The site on this target, an HTH marR-type domain-containing protein from Actinomycetes, posed a mixed chemical problem: a nanobody had to cover a small hydrophobic patch while accommodating the acidic side chains around it and the arginines nearby.

Target sequence: MSHPRKNLDTLIHSPVRFSLMAALQNLEDVDFRFLAELLEVSDSTLSQSLTALSDAGLITIRKEPAGRRVRTWVGLTTEGKDAFARHLATLRAILDAGQETTPSAEPPERTTP

Starting nanobody: DVQLVESGGGLVQPGGSLRLSCAASGFTLNRYVTGWFRQAPGKEREFIGAIARLSDFTFYAISEKGRFTISRDNSKNTLYLQMNSLRPEDTAVYYCAKLEGGGKIGAEDFVYWGQGTLVTVSS

Predicted starting complex, target first:
Amino acid sequence: MSHPRKNLDTLIHSPVRFSLMAALQNLEDVDFRFLAELLEVSDSTLSQSLTALSDAGLITIRKEPAGRRVRTWVGLTTEGKDAFARHLATLRAILDAGQETTPSAEPPERTTP
Amino acid sequence: DVQLVESGGGLVQPGGSLRLSCAASGFTLNRYVTGWFRQAPGKEREFIGAIARLSDFTFYAISEKGRFTISRDNSKNTLYLQMNSLRPEDTAVYYCAKLEGGGKIGAEDFVYWGQGTLVTVSS
């Protein structure tokens, strides 16, 4: 069996993209401005991250008119939800592999004289 | 009919704490995104934070960085705002608000509001 880290989703495994996916899994469609504030990222950083995730089919980006301006809505696709769940499972497997290389959690009994 | 009634405002000294309550009627609180806004004199209304529907996931505006905590008691149909380390800049009318429908989350989409409760932070 190869090490579980080899199954990490390198697209999701970045500080901003991971945080973005984590936020969206607990929310419905979120306004771009609102999401930028939640994640504490610049508009350009958010836009780059959204483009990368959208190109991979993990999120939807939907533009809708709102009077004289356009609002941008972001949500997870079904594929995005599944990919994030697999990424979390991979992180768990990495943690478990580290514990498997560690001595037993039960302390050995010492024989007293 | 949808009603939101804030309470718990008052005068508090800098560094103090205050817990605001928002009693909801006419709808089930955890079926909608609900949250808190404030408006200081002469300023625009400012988003503080909100709680997701059907879960306890909370999210906050960047400016509130850990001083404020939102919680919900579904058995009392009540939303709370715990405010700690209060500063004079926190002086404002605080509003509880409910998102229009269950789908799209943006500051402009909170369309049901309470009457507000005044918080004054001064020595």

All structures and binding outcomes here came from computation, and none was measured. Residues are numbered sequentially along each chain, not by an antibody scheme. Each design was made from and compared with the incumbent, the best design so far.

## Design 1: Gly101 to Arg, Gly103 to Asn

In the binder's CDR3, Gly101 had no lasting target contact, while Gly103 made a backbone hydrogen bond to target Glu28. The two mutations together were predicted to boost binding and were kept. Asn103 rested against Glu28 and paired backbone to backbone with target Asp29, whereas Arg101 found no steady partner. The pairing may have helped, but neither mutation was tested alone.

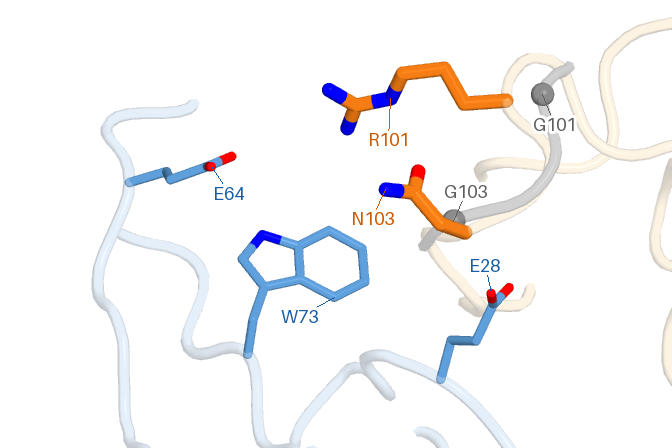
Gly101 to Arg and Gly103 to Asn, with old side chains in gray, new ones in orange and target Glu28, Glu64 and Trp73 in blue. In every panel, a dashed line is a polar contact in that particular model; the discussion ignores those that don't recur across predictions.

## Design 2: Arg53 to Tyr

Arg53 in CDR2 formed a salt bridge with target Glu28. Predicted binding was weaker with tyrosine. The neutral ring made no lasting contact, so losing the charge pair was the likely cost.

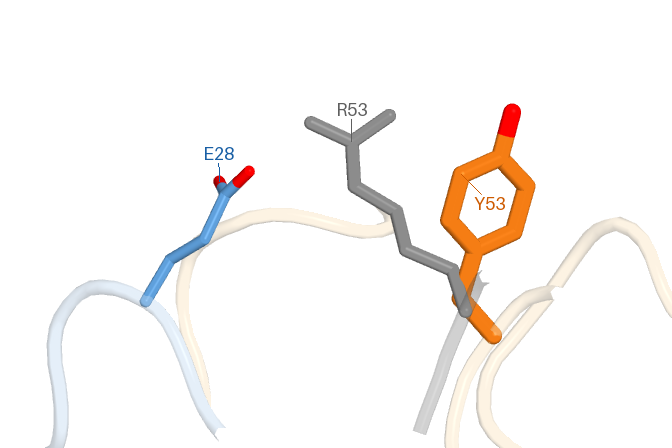
Arg53 to Tyr, with target Glu28.

## Design 3: Phe57 to Lys

Phe57 in CDR2 lay against target Asn26 and Leu27. Lysine was strongly disfavored by the calculation, and the complex could not be modelled reliably. A flexible, charged side chain was probably a poor substitute for a ring covering leucine.

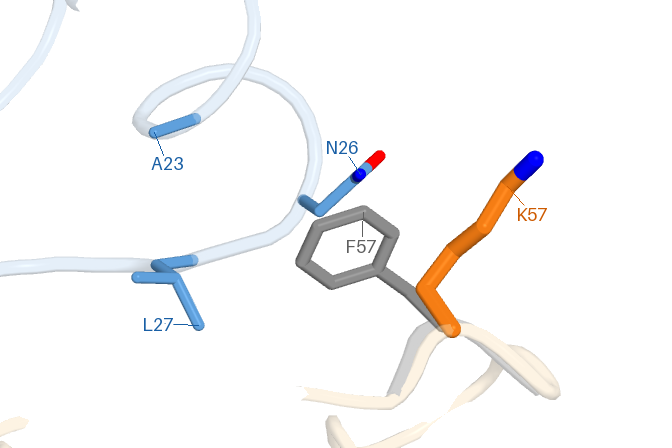
Phe57 to Lys, with target Ala23, Asn26 and Leu27.

## Design 4: Asn103 to Arg, Ile105 to Val

Binder Asn103 contacted target Glu28 and Asp29. Binder Ile105 sat on Leu27, Val30 and Phe34, with backbone hydrogen bonds to Asp29 and Asp31. The design was predicted to bind more weakly. Arg103 only grazed Glu28 and lost the backbone bond, while Val105 kept the same partners with one carbon fewer. Either change could have loosened the fit.

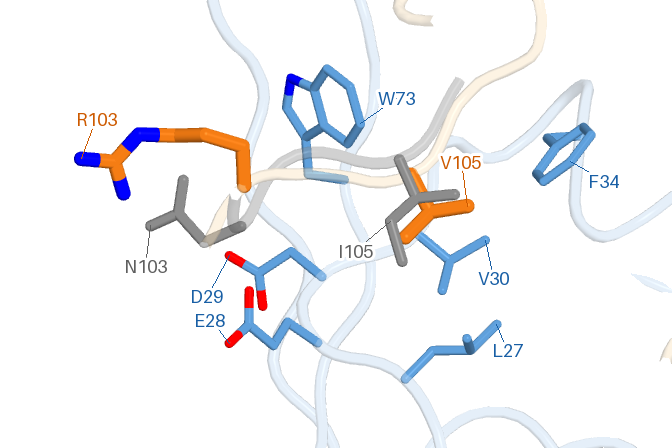
Asn103 to Arg and Ile105 to Val, with target Leu27, Glu28, Asp29, Val30 and Phe34.

## Design 5: Ala107 to Arg

Ala107 in CDR3 touched target Phe34. Arginine was predicted to boost binding greatly, and this design became the incumbent. Arg107 stayed against Phe34 and formed a salt bridge with target Glu37, while framework Phe47 gained contact with target Leu38. Arginine seemed to suit this edge of the patch, offering a hydrocarbon stem to the ring and a positive tip to the acid.

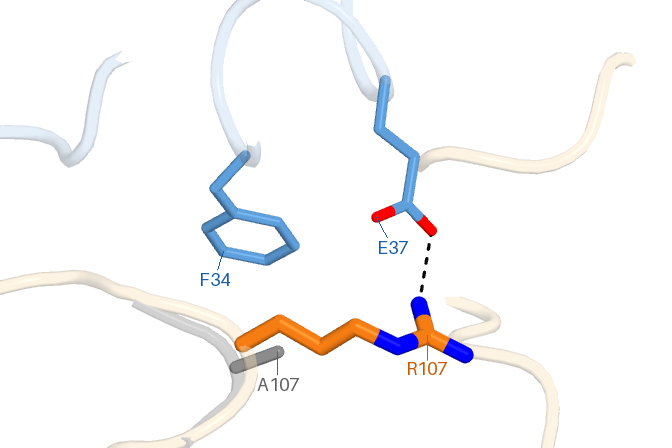
Ala107 to Arg, with target Phe34 and Glu37.

## Design 6: Asp109 to Thr

Asp109 in CDR3 made a salt bridge with target Arg71. With threonine, predicted binding was much weaker. Thr109 leaned on target Trp73 instead; binder Lys104 also lost its salt bridge to Asp29, and binder Phe110 its contact with Phe34. The new packing apparently could not replace the charge pair with Arg71.

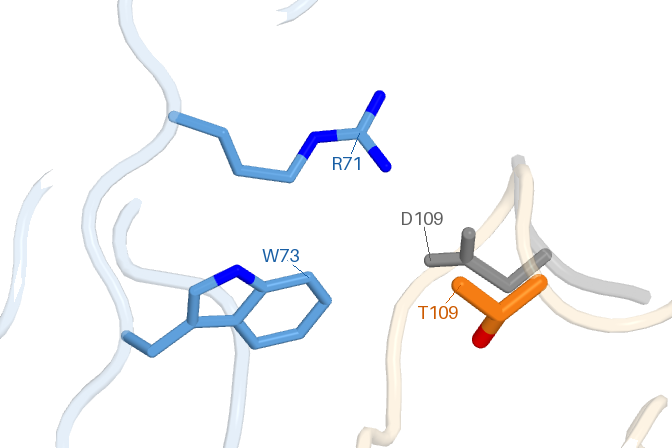
Asp109 to Thr, with target Arg71 and Trp73.

## Design 7: Asn103 to Tyr, Ile105 to Pro

Binder Asn103 rested on target Glu28, and Ile105 engaged both the hydrophobic patch and the target backbone. The calculation strongly disfavored this pair and gave no dependable bound arrangement. Proline lacks an amide hydrogen and may have broken the backbone pairing, although its effect was not separated from tyrosine's.

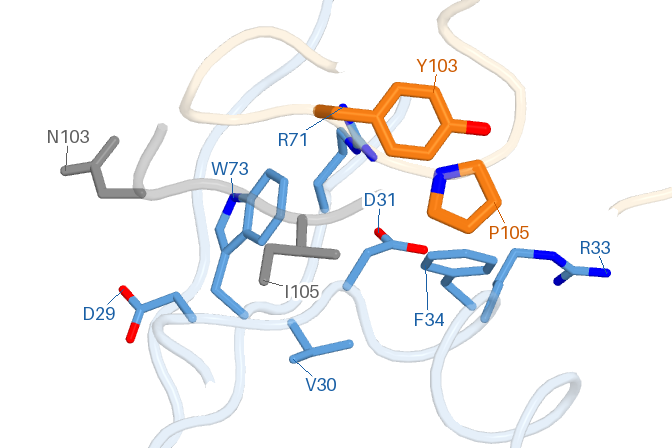
Asn103 to Tyr and Ile105 to Pro, overlaid on the incumbent's pose, with target Asp29, Val30, Asp31 and Phe34.

## Design 8: Asn103 to Tyr, Ile105 to Trp

The same binder residues, facing Glu28 and the hydrophobic patch, became tyrosine and tryptophan. This design was predicted to bind much more weakly. Both still packed against the target and hydrogen-bonded to its backbone, but binder Glu108 came near the like-charged target Asp31, and Lys104 lost its bridge to target Asp29. The added bulk may have shifted the loop.

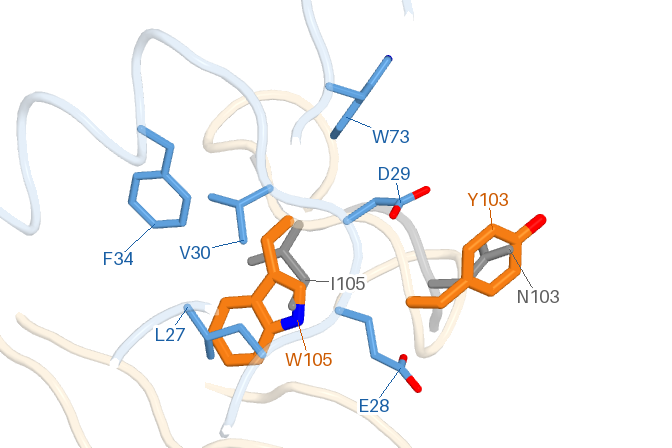
Asn103 to Tyr and Ile105 to Trp, with target Leu27, Glu28, Asp29, Val30 and Phe34.

## Design 9: Asp109 to Glu

Binder Asp109, paired with target Arg71, was lengthened by one carbon. Predicted binding was essentially unchanged, and the incumbent stayed. Glu109 kept the salt bridge and touched target Trp73. Binder Lys104, Glu108 and Phe110 each lost a contact, suggesting that those mattered less than the charge pair.

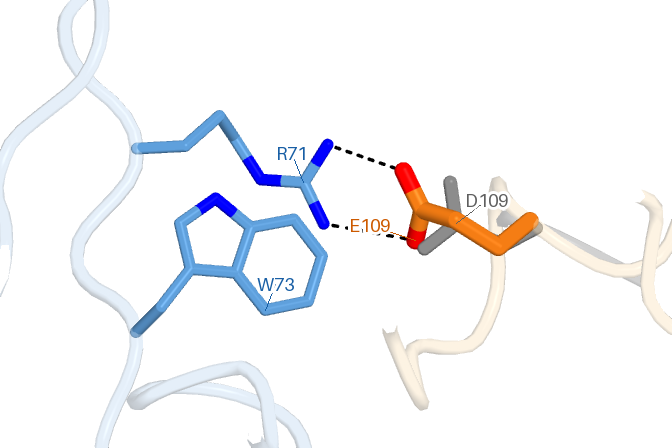
Asp109 to Glu, with target Arg71 and Trp73.

## Design 10: Gly102 to Tyr, Asn103 to Ile

Binder Gly102 only brushed target Glu28, while Asn103 lay against it. The mutations were predicted to diminish binding sharply. Tyr102 remained marginal, and Ile103 contacted Glu28 and bonded to the backbone of target Asp29. These contacts did not explain the loss.

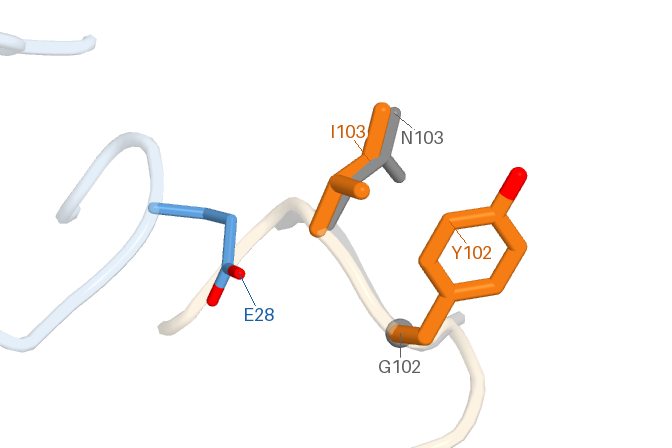
Gly102 to Tyr and Asn103 to Ile, with target Glu28.

## Design 11: Phe59 to Trp, Asn103 to Glu

Phe59 in CDR2 covered target Leu27, Phe34 and Leu38, and binder Asn103 touched Glu28. The design was disfavored by the calculation. Trp59 kept those partners, while Glu103 bonded to the Asp29 backbone but left Glu28. Binder Phe47 and Lys104 lost Leu38 and Asp29, respectively. Crowding by the larger ring, or repulsion from the acidic target loop, could have been responsible.

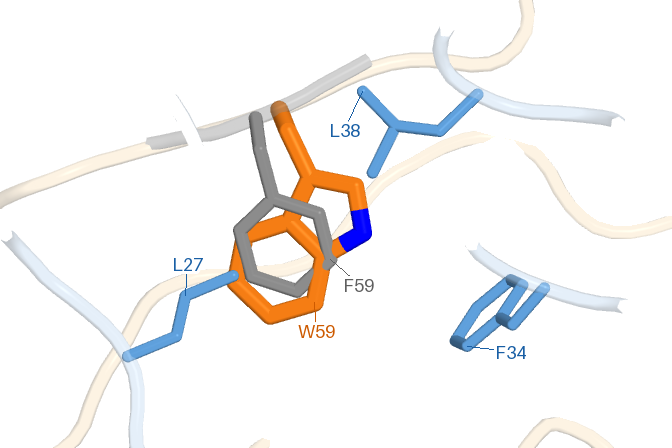
Phe59 to Trp, with target Leu27, Phe34 and Leu38.

## Design 12: Asp109 to Asn

The binder aspartate bridging to target Arg71 became a similarly sized amide. Predicted binding was far weaker. Asn109 retained only a hydrogen bond to Arg71, and binder Lys104 and Glu108 lost their bridges to Asp29 and Arg69. Together with the threonine and glutamate results, this pointed to a need for negative charge.

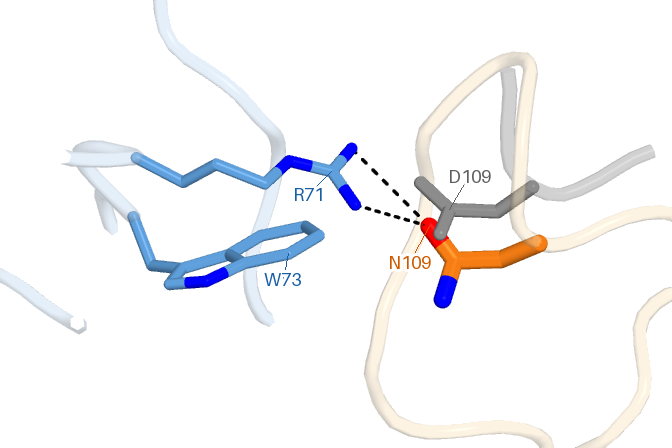
Asp109 to Asn, with target Arg71 and Trp73.

## Design 13: Glu100 to Asn

Glu100 in CDR3 had no consistent target partner. The calculation neither favored nor disfavored asparagine, which was not kept. Asn100 also lacked a partner, probably explaining the indifference.

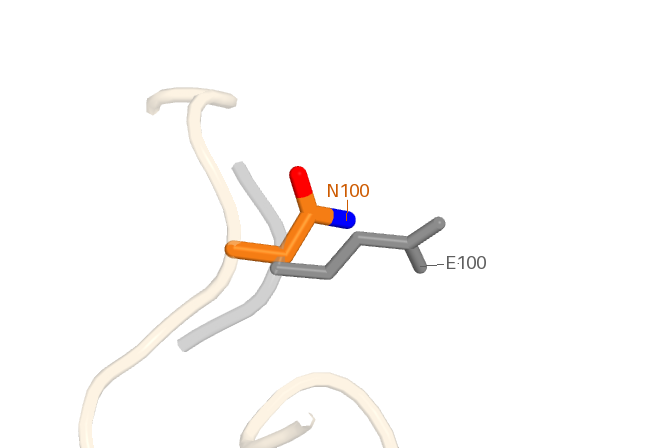
Glu100 to Asn, with no target residue close enough to draw.

## Design 14: Gly102 to Lys

Binder Gly102 made only glancing contact with target Glu28. The lysine design was predicted to bind more tightly and became the incumbent. Lys102 hardly reached Glu28 either, so no new contact accounted for the gain.

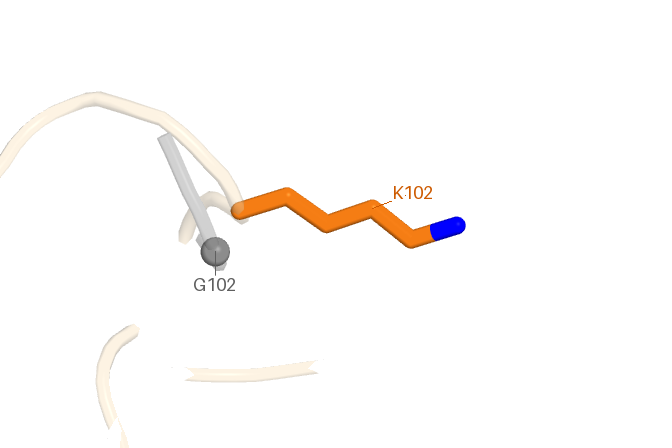
Gly102 to Lys, with no target residue close enough to draw.

## Design 15: Lys102 to Pro

Binder Lys102 sat at the fringe of target Glu28. Proline left predicted binding about the same, and lysine was retained. Pro102 was equally peripheral. Because it is neutral, charge alone was an unlikely explanation for lysine's advantage; both may have restrained a loop that glycine left flexible.

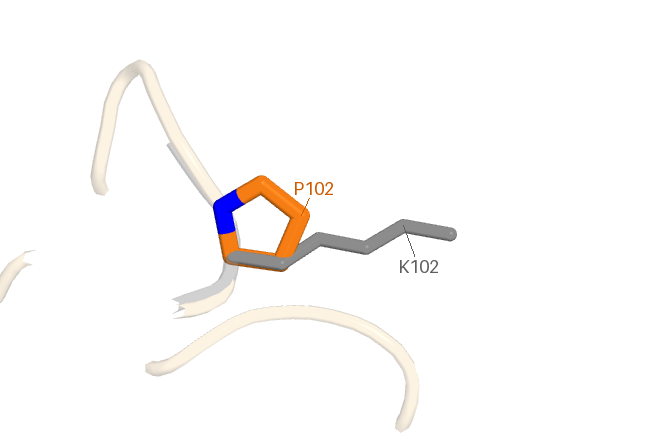
Lys102 to Pro, with no target residue close enough to draw.

## Design 16: Phe59 to Ile, Asn103 to Leu

Binder Phe59 spanned target Leu27, Phe34 and Leu38, while Asn103 engaged target Glu28 and the Asp29 backbone. The pair was heavily disfavored by the calculation. Leu103 preserved the old contacts, but Ile59 reached only Leu38. Reduced coverage of the patch was a plausible cause, though neither mutation was isolated.

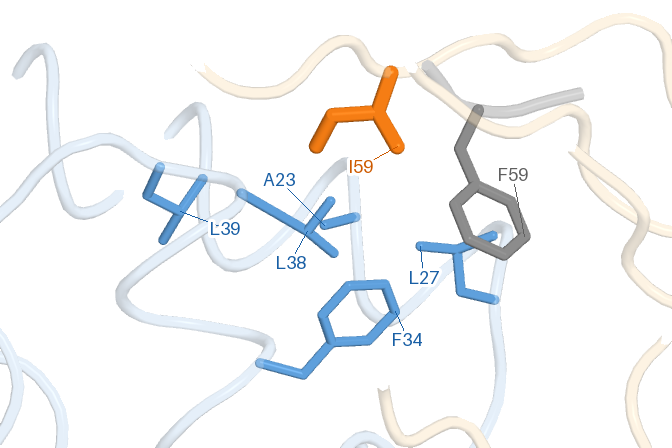
Phe59 to Ile, with target Ala23, Leu27, Phe34, Leu38 and Leu39.

## Design 17: Arg107 to Pro, Glu108 to Asp

Binder Arg107 contacted target Phe34 and Glu37, and Glu108 bridged to target Arg69 and Arg71. Predicted binding was much weaker after these mutations. Pro107 touched target Asp31 and Phe34 but lost Glu37, Asp108 switched to target Arg33, and binder Phe47 left Leu38. The lost salt bridges, perhaps with a reshaped loop, probably contributed.

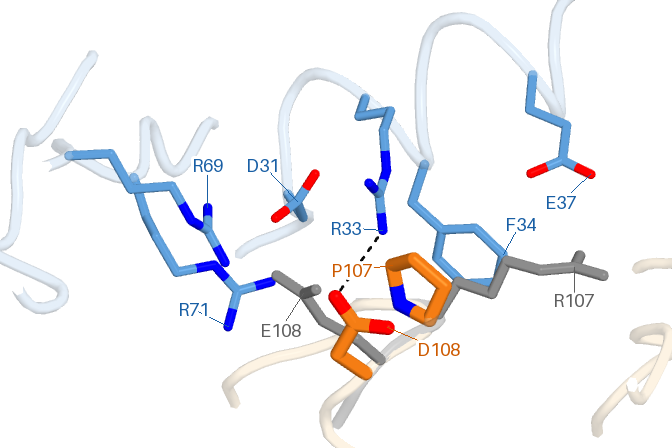
Arg107 to Pro and Glu108 to Asp, with target Asp31, Arg33, Phe34, Glu37, Arg69 and Arg71.

## What the predictions favored

Design 14 was the best overall, carrying Gly101 to Arg, Gly102 to Lys, Gly103 to Asn and Ala107 to Arg. It was predicted to bind far more tightly than the start, with a confidently modelled interface. In this complex, binder Arg101 bridged to target Glu64 but also lay near the like-charged Arg71.

Final sequence: DVQLVESGGGLVQPGGSLRLSCAASGFTLNRYVTGWFRQAPGKEREFIGAIARLSDFTFYAISEKGRFTISRDNSKNTLYLQMNSLRPEDTAVYYCAKLERKNKIGREDFVYWGQGTLVTVSS

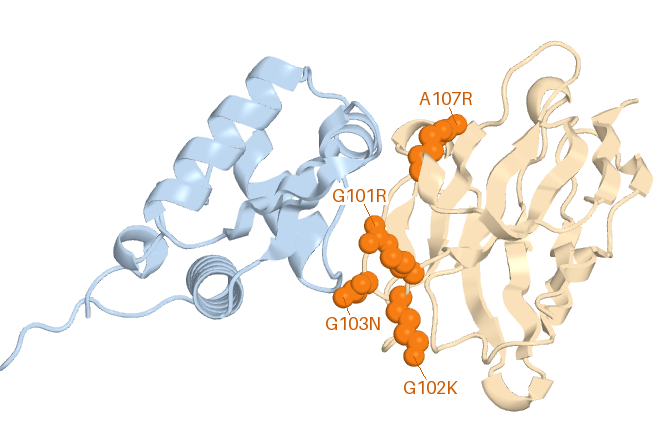
The final complex, with the target in pale blue, the binder in pale orange and side chains that differ from the start as orange spheres.

The predictions favored hydrophobic cover for target Leu27, Val30, Phe34 and Leu38, supplied by binder Phe47, Phe57, Phe59, Ile105 and Phe110. Beside it, binder Asn103 and Ile105 paired with the target backbone at Asp29 and Asp31. Complementary charges surrounded this core: binder Arg53 with Glu28, Arg107 with Glu37, Glu108 with Arg69 and Arg71, and either aspartate or glutamate at 109 with Arg71. Binder position 100 tolerated asparagine, and 102 did about as well with proline as with lysine.

The clearest changes to avoid, by these predictions, were neutralizing 109, placing lysine at 57 and exchanging Arg53 for tyrosine. Resizing 59 or 105, replacing Asn103, shortening Glu108 and putting proline at 105 or 107 were also disfavored, but were tried only in double mutations, so their individual costs remained uncertain.